# Fitting a nanobody to a DUF2190 protein

The target is a protein from Pseudomonadota bacteria that contains a DUF2190 domain, a domain of unknown function. The binder is a nanobody.

Target sequence: MSNPGLTKTRTASGAIAARRIVKFTANDGEVAQASAATDKLMGISTIVSAASGNRSEHVEEGIALCEFGGVTAPGDPVTSDANGKAILAAPAAGTRMRIIGFSTEVTADGVIAGVKLAPGFMTTPAA

Starting nanobody: QVQLVESGGGLVQPGGSLRLSCAASGSILSFLNSGWYRQAPGKQRELVAHIYRNGIANYADSVKGRFTISRDNAKNTVYLQMNSLKPEDTAVYYCNEEGFYYEGYYSGKHEFESSWGQGTQVTVSS

Predicted complex (target, then binder):
Amino acid sequence: MSNPGLTKTRTASGAIAARRIVKFTANDGEVAQASAATDKLMGISTIVSAASGNRSEHVEEGIALCEFGGVTAPGDPVTSDANGKAILAAPAAGTRMRIIGFSTEVTADGVIAGVKLAPGFMTTPAA
Amino acid sequence: QVQLVESGGGLVQPGGSLRLSCAASGSILSFLNSGWYRQAPGKQRELVAHIYRNGIANYADSVKGRFTISRDNAKNTVYLQMNSLKPEDTAVYYCNEEGFYYEGYYSGKHEFESSWGQGTQVTVSS
């Protein structure tokens, strides 16, 4: 999609690289680069990186471009790796995992591709 | 509409090996998570192993170290290599494409349903 959704700015807590998943912190008005699937995933940074304390621009709705850390296919649920890159959400059976949304493309490690933002949870059936 | 066809079952002595195959009518790249389940007579169907598109695999405790799940995307096939077979491994083995459940923070809910094969019998007896 060529029209990204809602873009907002917040104060960066720590450095935020371009095209990375971002999370809420405990502090109002702040955003940080995500580092785990357990973070409160909320958006994806734009092409503009931010040093700690500076304003970070990130997309919160619609489709956003993100750097991927692995293989996905269109429609796959995605979450954050340790570097805020999008990876396949692959929870153990019957467990719950936070996701940032769904991949829109076939991806590989290092690829920049679209994520349809849909923060939430996925659960796989136990059987 | 996807169809899953299992093969490779049969009769084997304890300590032996079998390799189960599951062929998909569509591209296996369209499947997020592929699995093998088994059901012995009078028991509930149980997970044996599953493997995600990216190669991450999980196993039931009862088969760890003896069974290996793998996928071959070029052949649209998922495999279960079963080594060191025991009589308690006797069951009908089913191939499965797992679904999942999504709940959005601010959006709706969606269920992606599983697909199942017809099963292949594995019998381990002396």

The site spans several strands and loops of the target, including the stretch around Pro77, the run from Leu88 to Ala93, and the final segment from Ala118 onward. Nanobody residues are numbered sequentially, without an antibody numbering scheme.

Every structure and outcome here is computed, and none has been tested by experiment. Each design makes replacements in the baseline, the best nanobody up to that point.

## Design 1: Tyr52

We change tyrosine 52 to lysine in CDR2. The tyrosine lies against the target's Leu88, Ala90 and Pro91 and hydrogen-bonds to the Pro91 backbone. The replacement shifts predicted binding unfavorably.

The nanobody moves, the lysine reaches the target's Ala127 instead, and the salt bridge from binder Arg53 to target Asp76 disappears. A flexible, charged chain is probably a poor substitute for a ring on this nonpolar patch.

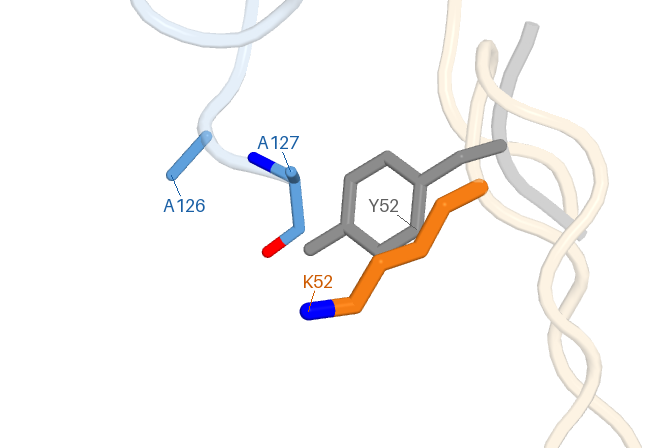
Tyrosine 52 to lysine near target Ala126 and Ala127, with the old side chain gray, the new one orange and target residues blue. Throughout, dashed lines are the polar contacts of just the one model drawn; a bond that most other predictions lack is treated as absent in the text.

## Design 2: Arg53

Next door, we change arginine 53 to tyrosine. Besides its salt bridge to the target's Asp76, the arginine touches Ala73. With this replacement, the target is expected to find the nanobody a far looser partner.

No reliable binding arrangement emerges. Losing the positive charge opposite Asp76 is a likely cause.

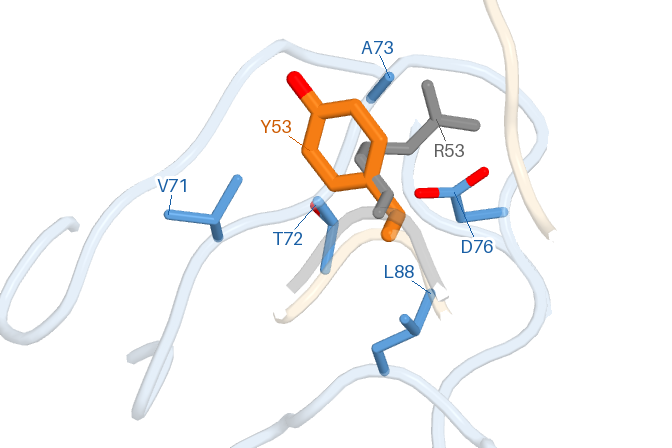
Arginine 53 to tyrosine, overlaid on the earlier pose near target Ala73 and Asp76.

## Design 3: Tyr52 and Gly104

This design changes tyrosine 52 to phenylalanine and, in CDR3, glycine 104 to valine. The tyrosine bonds to the target's Pro91, while the glycine only grazes Pro119 and Gly120. As far as predicted binding goes, the pair is detrimental.

The nanobody's placement becomes uncertain. Phenylalanine lacks the hydrogen-bonding hydroxyl, and valine may restrict the loop; either could be responsible.

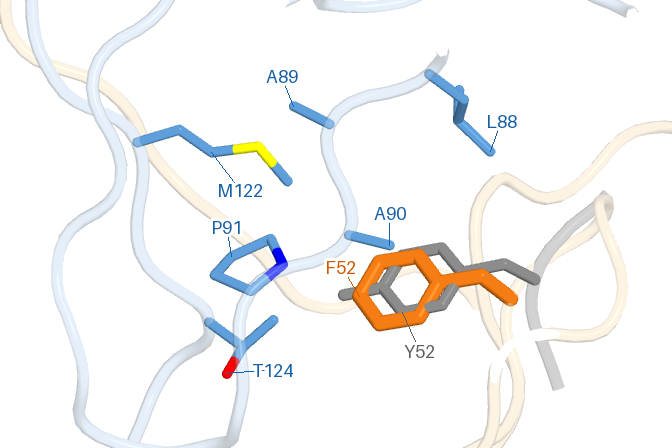
Tyrosine 52 to phenylalanine beside target Leu88, Ala90 and Pro91.

## Design 4: Ile56

We change isoleucine 56 to threonine, at a CDR2 position that just brushes the target's Ala90. Modelled binding deteriorates.

Threonine makes no lasting contact, and binder His50 and Asn54 lose their hold on target Ala93 and Leu88. The isoleucine may help position its neighbors.

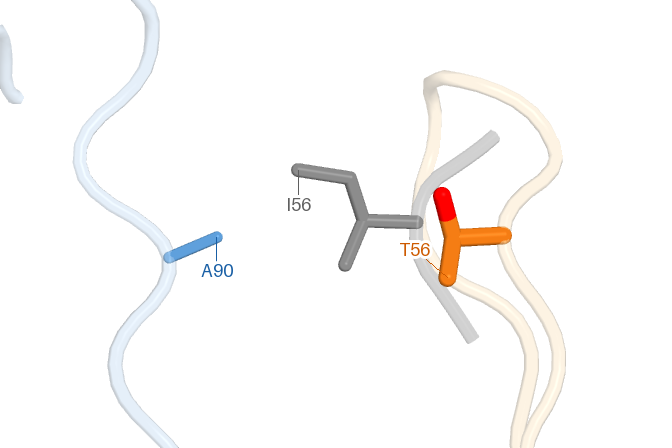
Isoleucine 56 to threonine near target Ala90.

## Design 5: Tyr101 and Tyr102

In CDR3, we change tyrosine 101 to aspartate and tyrosine 102 to leucine. The first pairs its backbone with the target's Thr123. The second rests on the target's Ile99, Phe102 and Ala118, hydrogen-bonding to the Ala118 backbone. For this binder, the pair is predicted to hinder binding greatly.

The complex has no dependable geometry. Leucine cannot make that hydrogen bond, but the aspartate may share the blame.

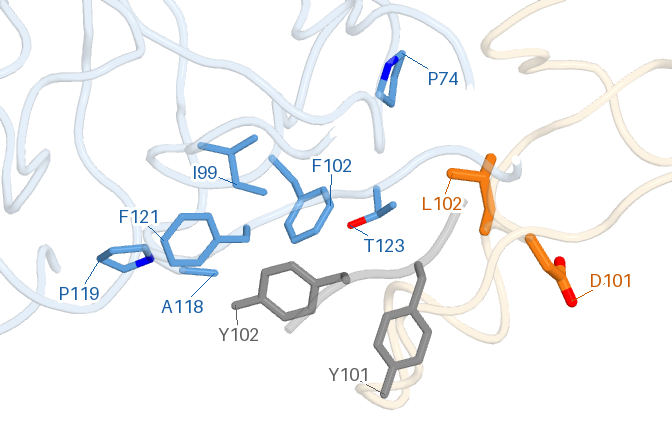
Tyrosine 101 to aspartate and tyrosine 102 to leucine, overlaid near target Ile99, Phe102, Ala118 and Thr123.

## Design 6: Leu32 and Arg53

We change leucine 32 to methionine in CDR1, along with arginine 53 to valine. The leucine sits on the target's Pro77 and Leu88, and the arginine pairs with Asp76. Together they shift computed binding very unfavorably.

No convincing complex forms. The missing salt bridge would fit design 2, though methionine's own effect is unknown.

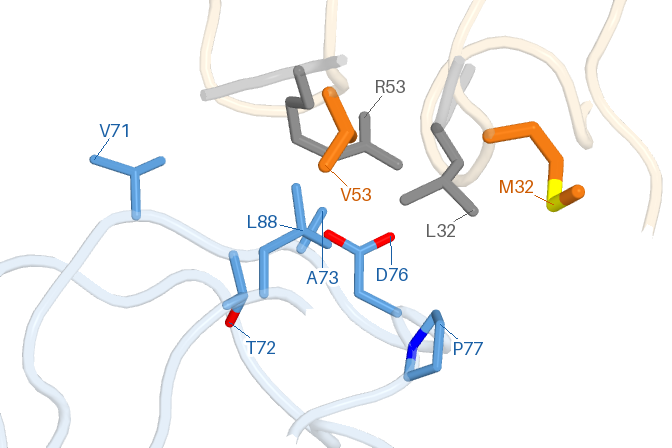
Leucine 32 to methionine and arginine 53 to valine near target Asp76, Pro77 and Leu88.

## Design 7: His50 and Tyr105

Here we change histidine 50 to serine in CDR2 and tyrosine 105 to phenylalanine in CDR3. The histidine touches the target's Ala93. The tyrosine hydrogen-bonds to Arg98 and covers Pro119, Gly120 and Phe121. The target is predicted to find this an essentially unchanged partner.

Serine makes no stable contact. Phenylalanine keeps the packing and a backbone bond to Pro119, and now leans on Arg98. Both the histidine and the hydroxyl look dispensable, unless their effects cancel.

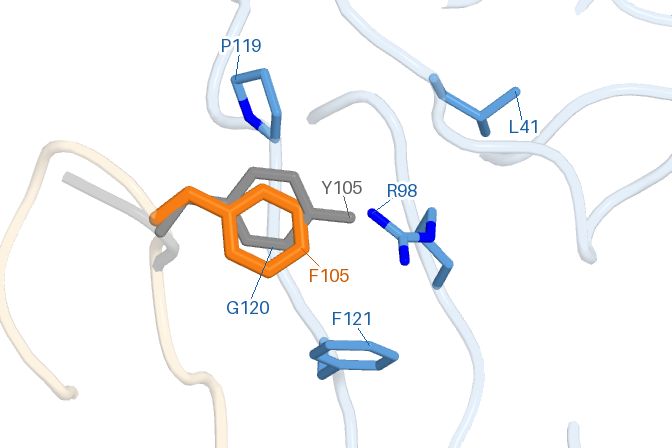
Tyrosine 105 to phenylalanine beside target Arg98, Pro119, Gly120 and Phe121.

## Design 8: Tyr52

We change tyrosine 52 to aspartate, opposite the target's Leu88, Ala90 and Pro91. For predicted binding, this is highly detrimental.

The nanobody finds no clear resting place. As with lysine, a charge probably suits this nonpolar surface poorly, and aspartate is also too short to cover it.

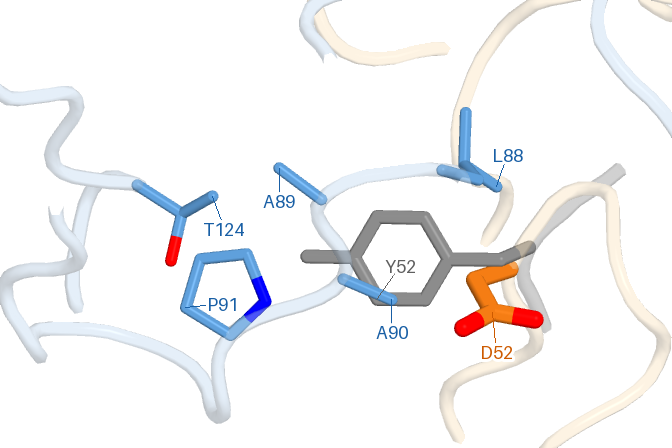
Tyrosine 52 to aspartate, overlaid near target Leu88, Ala90 and Pro91.

## Design 9: Leu32

We change leucine 32 to arginine, where the nanobody meets the target's Pro77 and Leu88. Expected binding deteriorates.

The docking is too uncertain to show new contacts. Although the target's Asp76 is nearby, putting a charge against two nonpolar residues is probably costly.

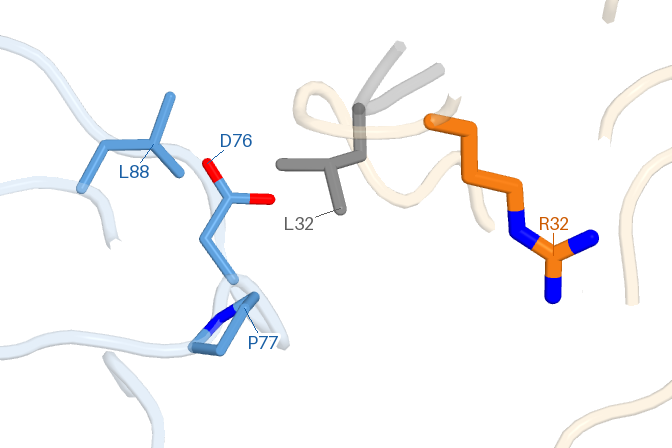
Leucine 32 to arginine beside target Asp76, Pro77 and Leu88.

## Design 10: Phe100 and Tyr102

In CDR3, we change phenylalanine 100 to glutamate and tyrosine 102 to serine. The phenylalanine nestles against the target's Pro77, Phe102 and Met122, and the tyrosine against its Ile99, Phe102 and Ala118. The pair is computed to hinder binding severely.

No trustworthy arrangement remains. Removing both rings probably leaves a hydrophobic patch uncovered, though their shares cannot be separated.

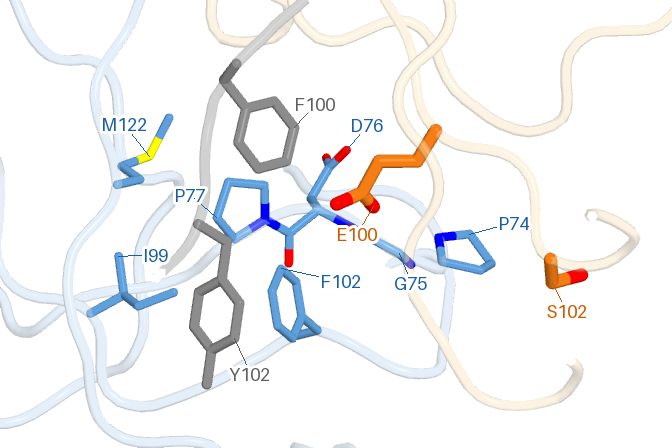
Phenylalanine 100 to glutamate and tyrosine 102 to serine, overlaid near target Pro77, Ile99, Phe102 and Met122.

## Design 11: His50 and Phe100

We change histidine 50 to glycine and phenylalanine 100 to glutamate. These residues touch the target's Ala93 and its Pro77, Phe102 and Met122 patch, respectively. Predicted binding shifts very unfavorably.

The placement is again unresolved. Since design 7 tolerates losing the histidine, glutamate is the likelier cause, although glycine could loosen the fold.

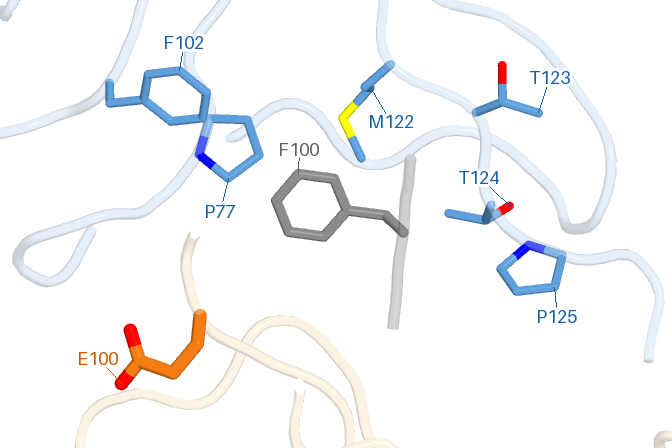
Phenylalanine 100 to glutamate, overlaid near target Pro77, Phe102 and Met122.

## Design 12: Asn54

We change asparagine 54 to phenylalanine, at a CDR2 position touching the target's Leu88. The target is expected to find this a much looser partner.

The model settles on no clear complex. A ring might seem a natural match for leucine, but it may be too bulky here.

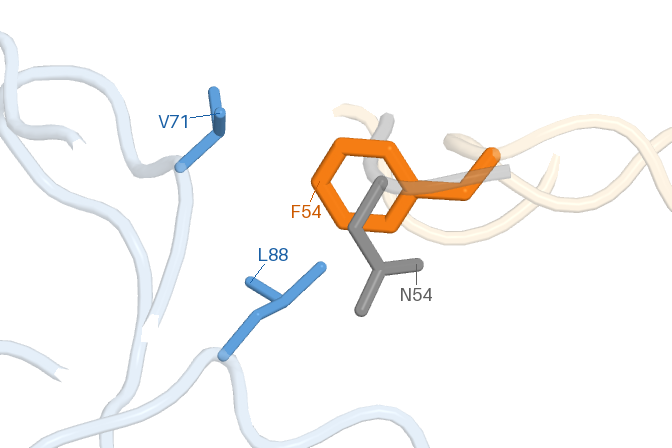
Asparagine 54 to phenylalanine near target Val71 and Leu88.

## Design 13: Glu98 and Tyr105

In CDR3, we change glutamate 98 to glutamine and tyrosine 105 to phenylalanine. The glutamate skims the target's Pro125, while the tyrosine bonds to its Arg98 and covers Pro119 through Phe121. For predicted binding, the pair is beneficial, and this becomes the baseline.

Glutamine still only skims Pro125, and phenylalanine packs as in design 7. Binder His50 gains a hydrogen bond to the target's Ala93 backbone, while binder Glu103 loses its salt bridge to Arg96. These contacts do not clearly explain the gain. Design 7 hints that removing the glutamate's charge matters, but neither replacement is tested alone.

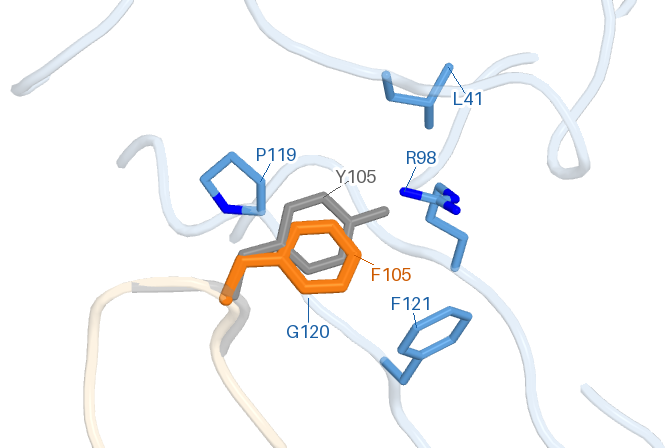
Tyrosine 105 to phenylalanine against target Arg98, Pro119, Gly120 and Phe121.

## Design 14: Asn54

On this baseline, we change asparagine 54 to methionine, beside the target's Leu88. Modelled binding deteriorates.

Methionine still touches Leu88, but binder His50 and Leu47 lose contact with target Ala93 and Ala127. Together with design 12, this suggests that larger, greasier side chains disturb the fit here.

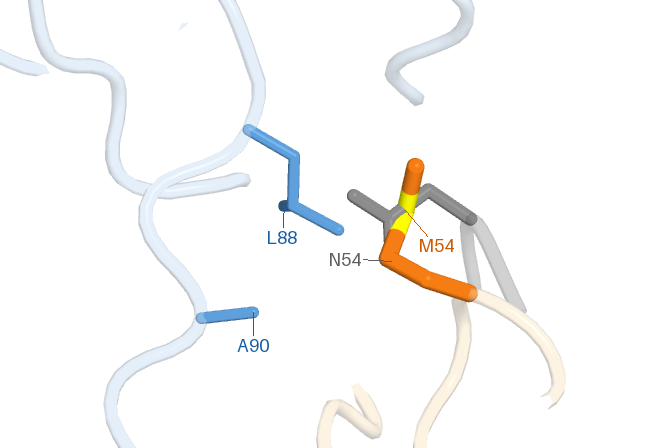
Asparagine 54 to methionine near target Leu88 and Ala90.

## Design 15: Leu32

We change leucine 32 to phenylalanine, facing the target's Pro77 and Leu88. The replacement is predicted to help binding, and it joins the baseline.

The ring keeps both contacts and also reaches the target's Met122. Binder Arg53 now lies along Val71 and Thr72 too, although binder His50 and Asn58 lose contacts. The larger nonpolar side chain probably fills this hydrophobic space more completely.

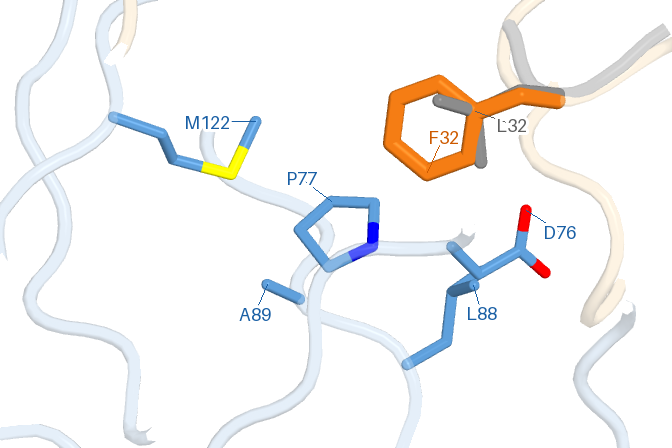
Leucine 32 to phenylalanine among target Pro77, Leu88 and Met122.

## Design 16: Phe32 and Phe112

We change phenylalanine 32 to leucine and, in CDR3, phenylalanine 112 to isoleucine. The first ring touches the target's Pro77, Leu88 and Met122, and the second touches its Phe102. Computed binding shifts very unfavorably.

Leucine contacts Pro77, Pro91 and Met122, isoleucine finds no steady partner, and binder Arg53 lifts off target Val71 through Ala73. Undoing design 15 presumably explains part of the drop, and its size suggests the ring at 112 matters too.

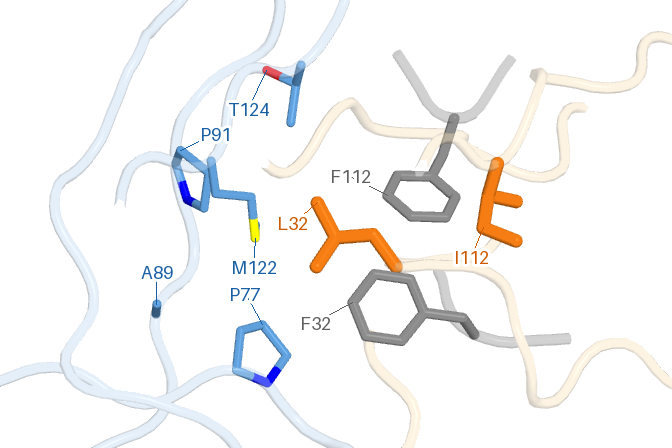
Phenylalanine 32 to leucine and phenylalanine 112 to isoleucine, with target Pro77, Pro91 and Met122 shown.

## Design 17: Arg53

We change arginine 53 to valine, this time alone. The arginine runs along the target's Val71, Thr72 and Ala73 and pairs with Asp76. The target is predicted to find this a far looser partner.

Valine touches only Leu88, and binder Phe32 now meets Asp76 without offering it a countercharge. As design 2 suggests, this position seems to need both reach and positive charge.

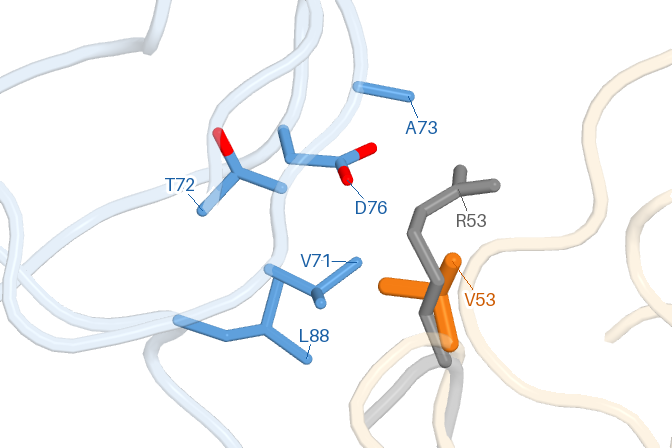
Arginine 53 to valine near target Val71, Thr72, Ala73, Asp76 and Leu88.

## Design 18: Leu29 and Gly99

We change leucine 29 to aspartate in CDR1 and glycine 99 to isoleucine in CDR3. The leucine rests on the target's Ala73, and the glycine is only just in reach of Pro125. For predicted binding, the pair is strongly detrimental.

No credible docking results. Aspartate removes a nonpolar contact and isoleucine may crowd the loop, so the cause remains open.

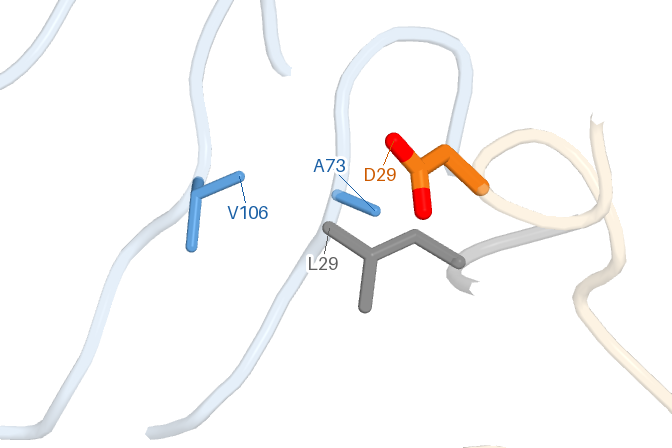
Leucine 29 to aspartate, overlaid near target Ala73 and Val106.

## What this target wants

The best nanobody is design 15, carrying leucine 32 to phenylalanine, glutamate 98 to glutamine and tyrosine 105 to phenylalanine. Its predicted binding is far better than the starting nanobody's, and its modelled interface is moderately confident.

Final nanobody: QVQLVESGGGLVQPGGSLRLSCAASGSILSFFNSGWYRQAPGKQRELVAHIYRNGIANYADSVKGRFTISRDNAKNTVYLQMNSLKPEDTAVYYCNEQGFYYEGFYSGKHEFESSWGQGTQVTVSS

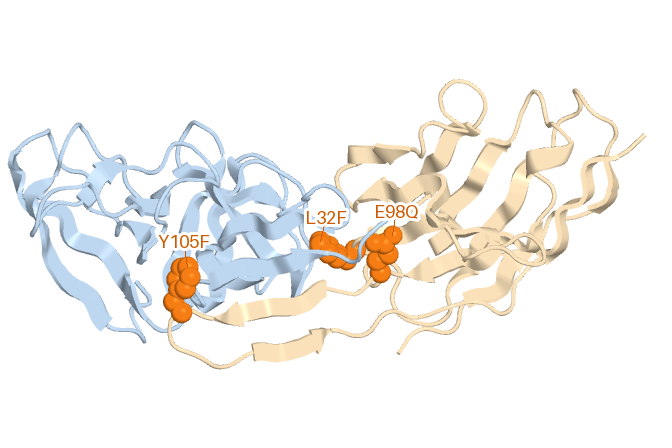
The final complex, with the target pale blue, the nanobody pale orange and the replaced side chains as orange spheres.

The predictions favor aromatic rings over the target's nonpolar surface. Binder Phe32 covers Pro77, Leu88 and Met122, and binder Tyr52 covers Leu88 through Pro91 while bonding to the backbone. Binder Phe100, Tyr102 and Phe112 gather around the target's Phe102, though the evidence for those three comes from paired replacements.

They also favor a long, positive arginine at binder position 53, opposite Asp76. In the final model, binder Tyr101, Glu103 and Phe105 make backbone hydrogen bonds to the target's Thr123, Phe121 and Pro119, and Glu103 again pairs with Arg96. Glutamine at 98 and phenylalanine at 105 are favored as a pair.

The predictions argue against charges at binder positions 32, 52 and probably 100, bulky nonpolar residues at 54, threonine in place of Ile56, and giving up the arginine at 53.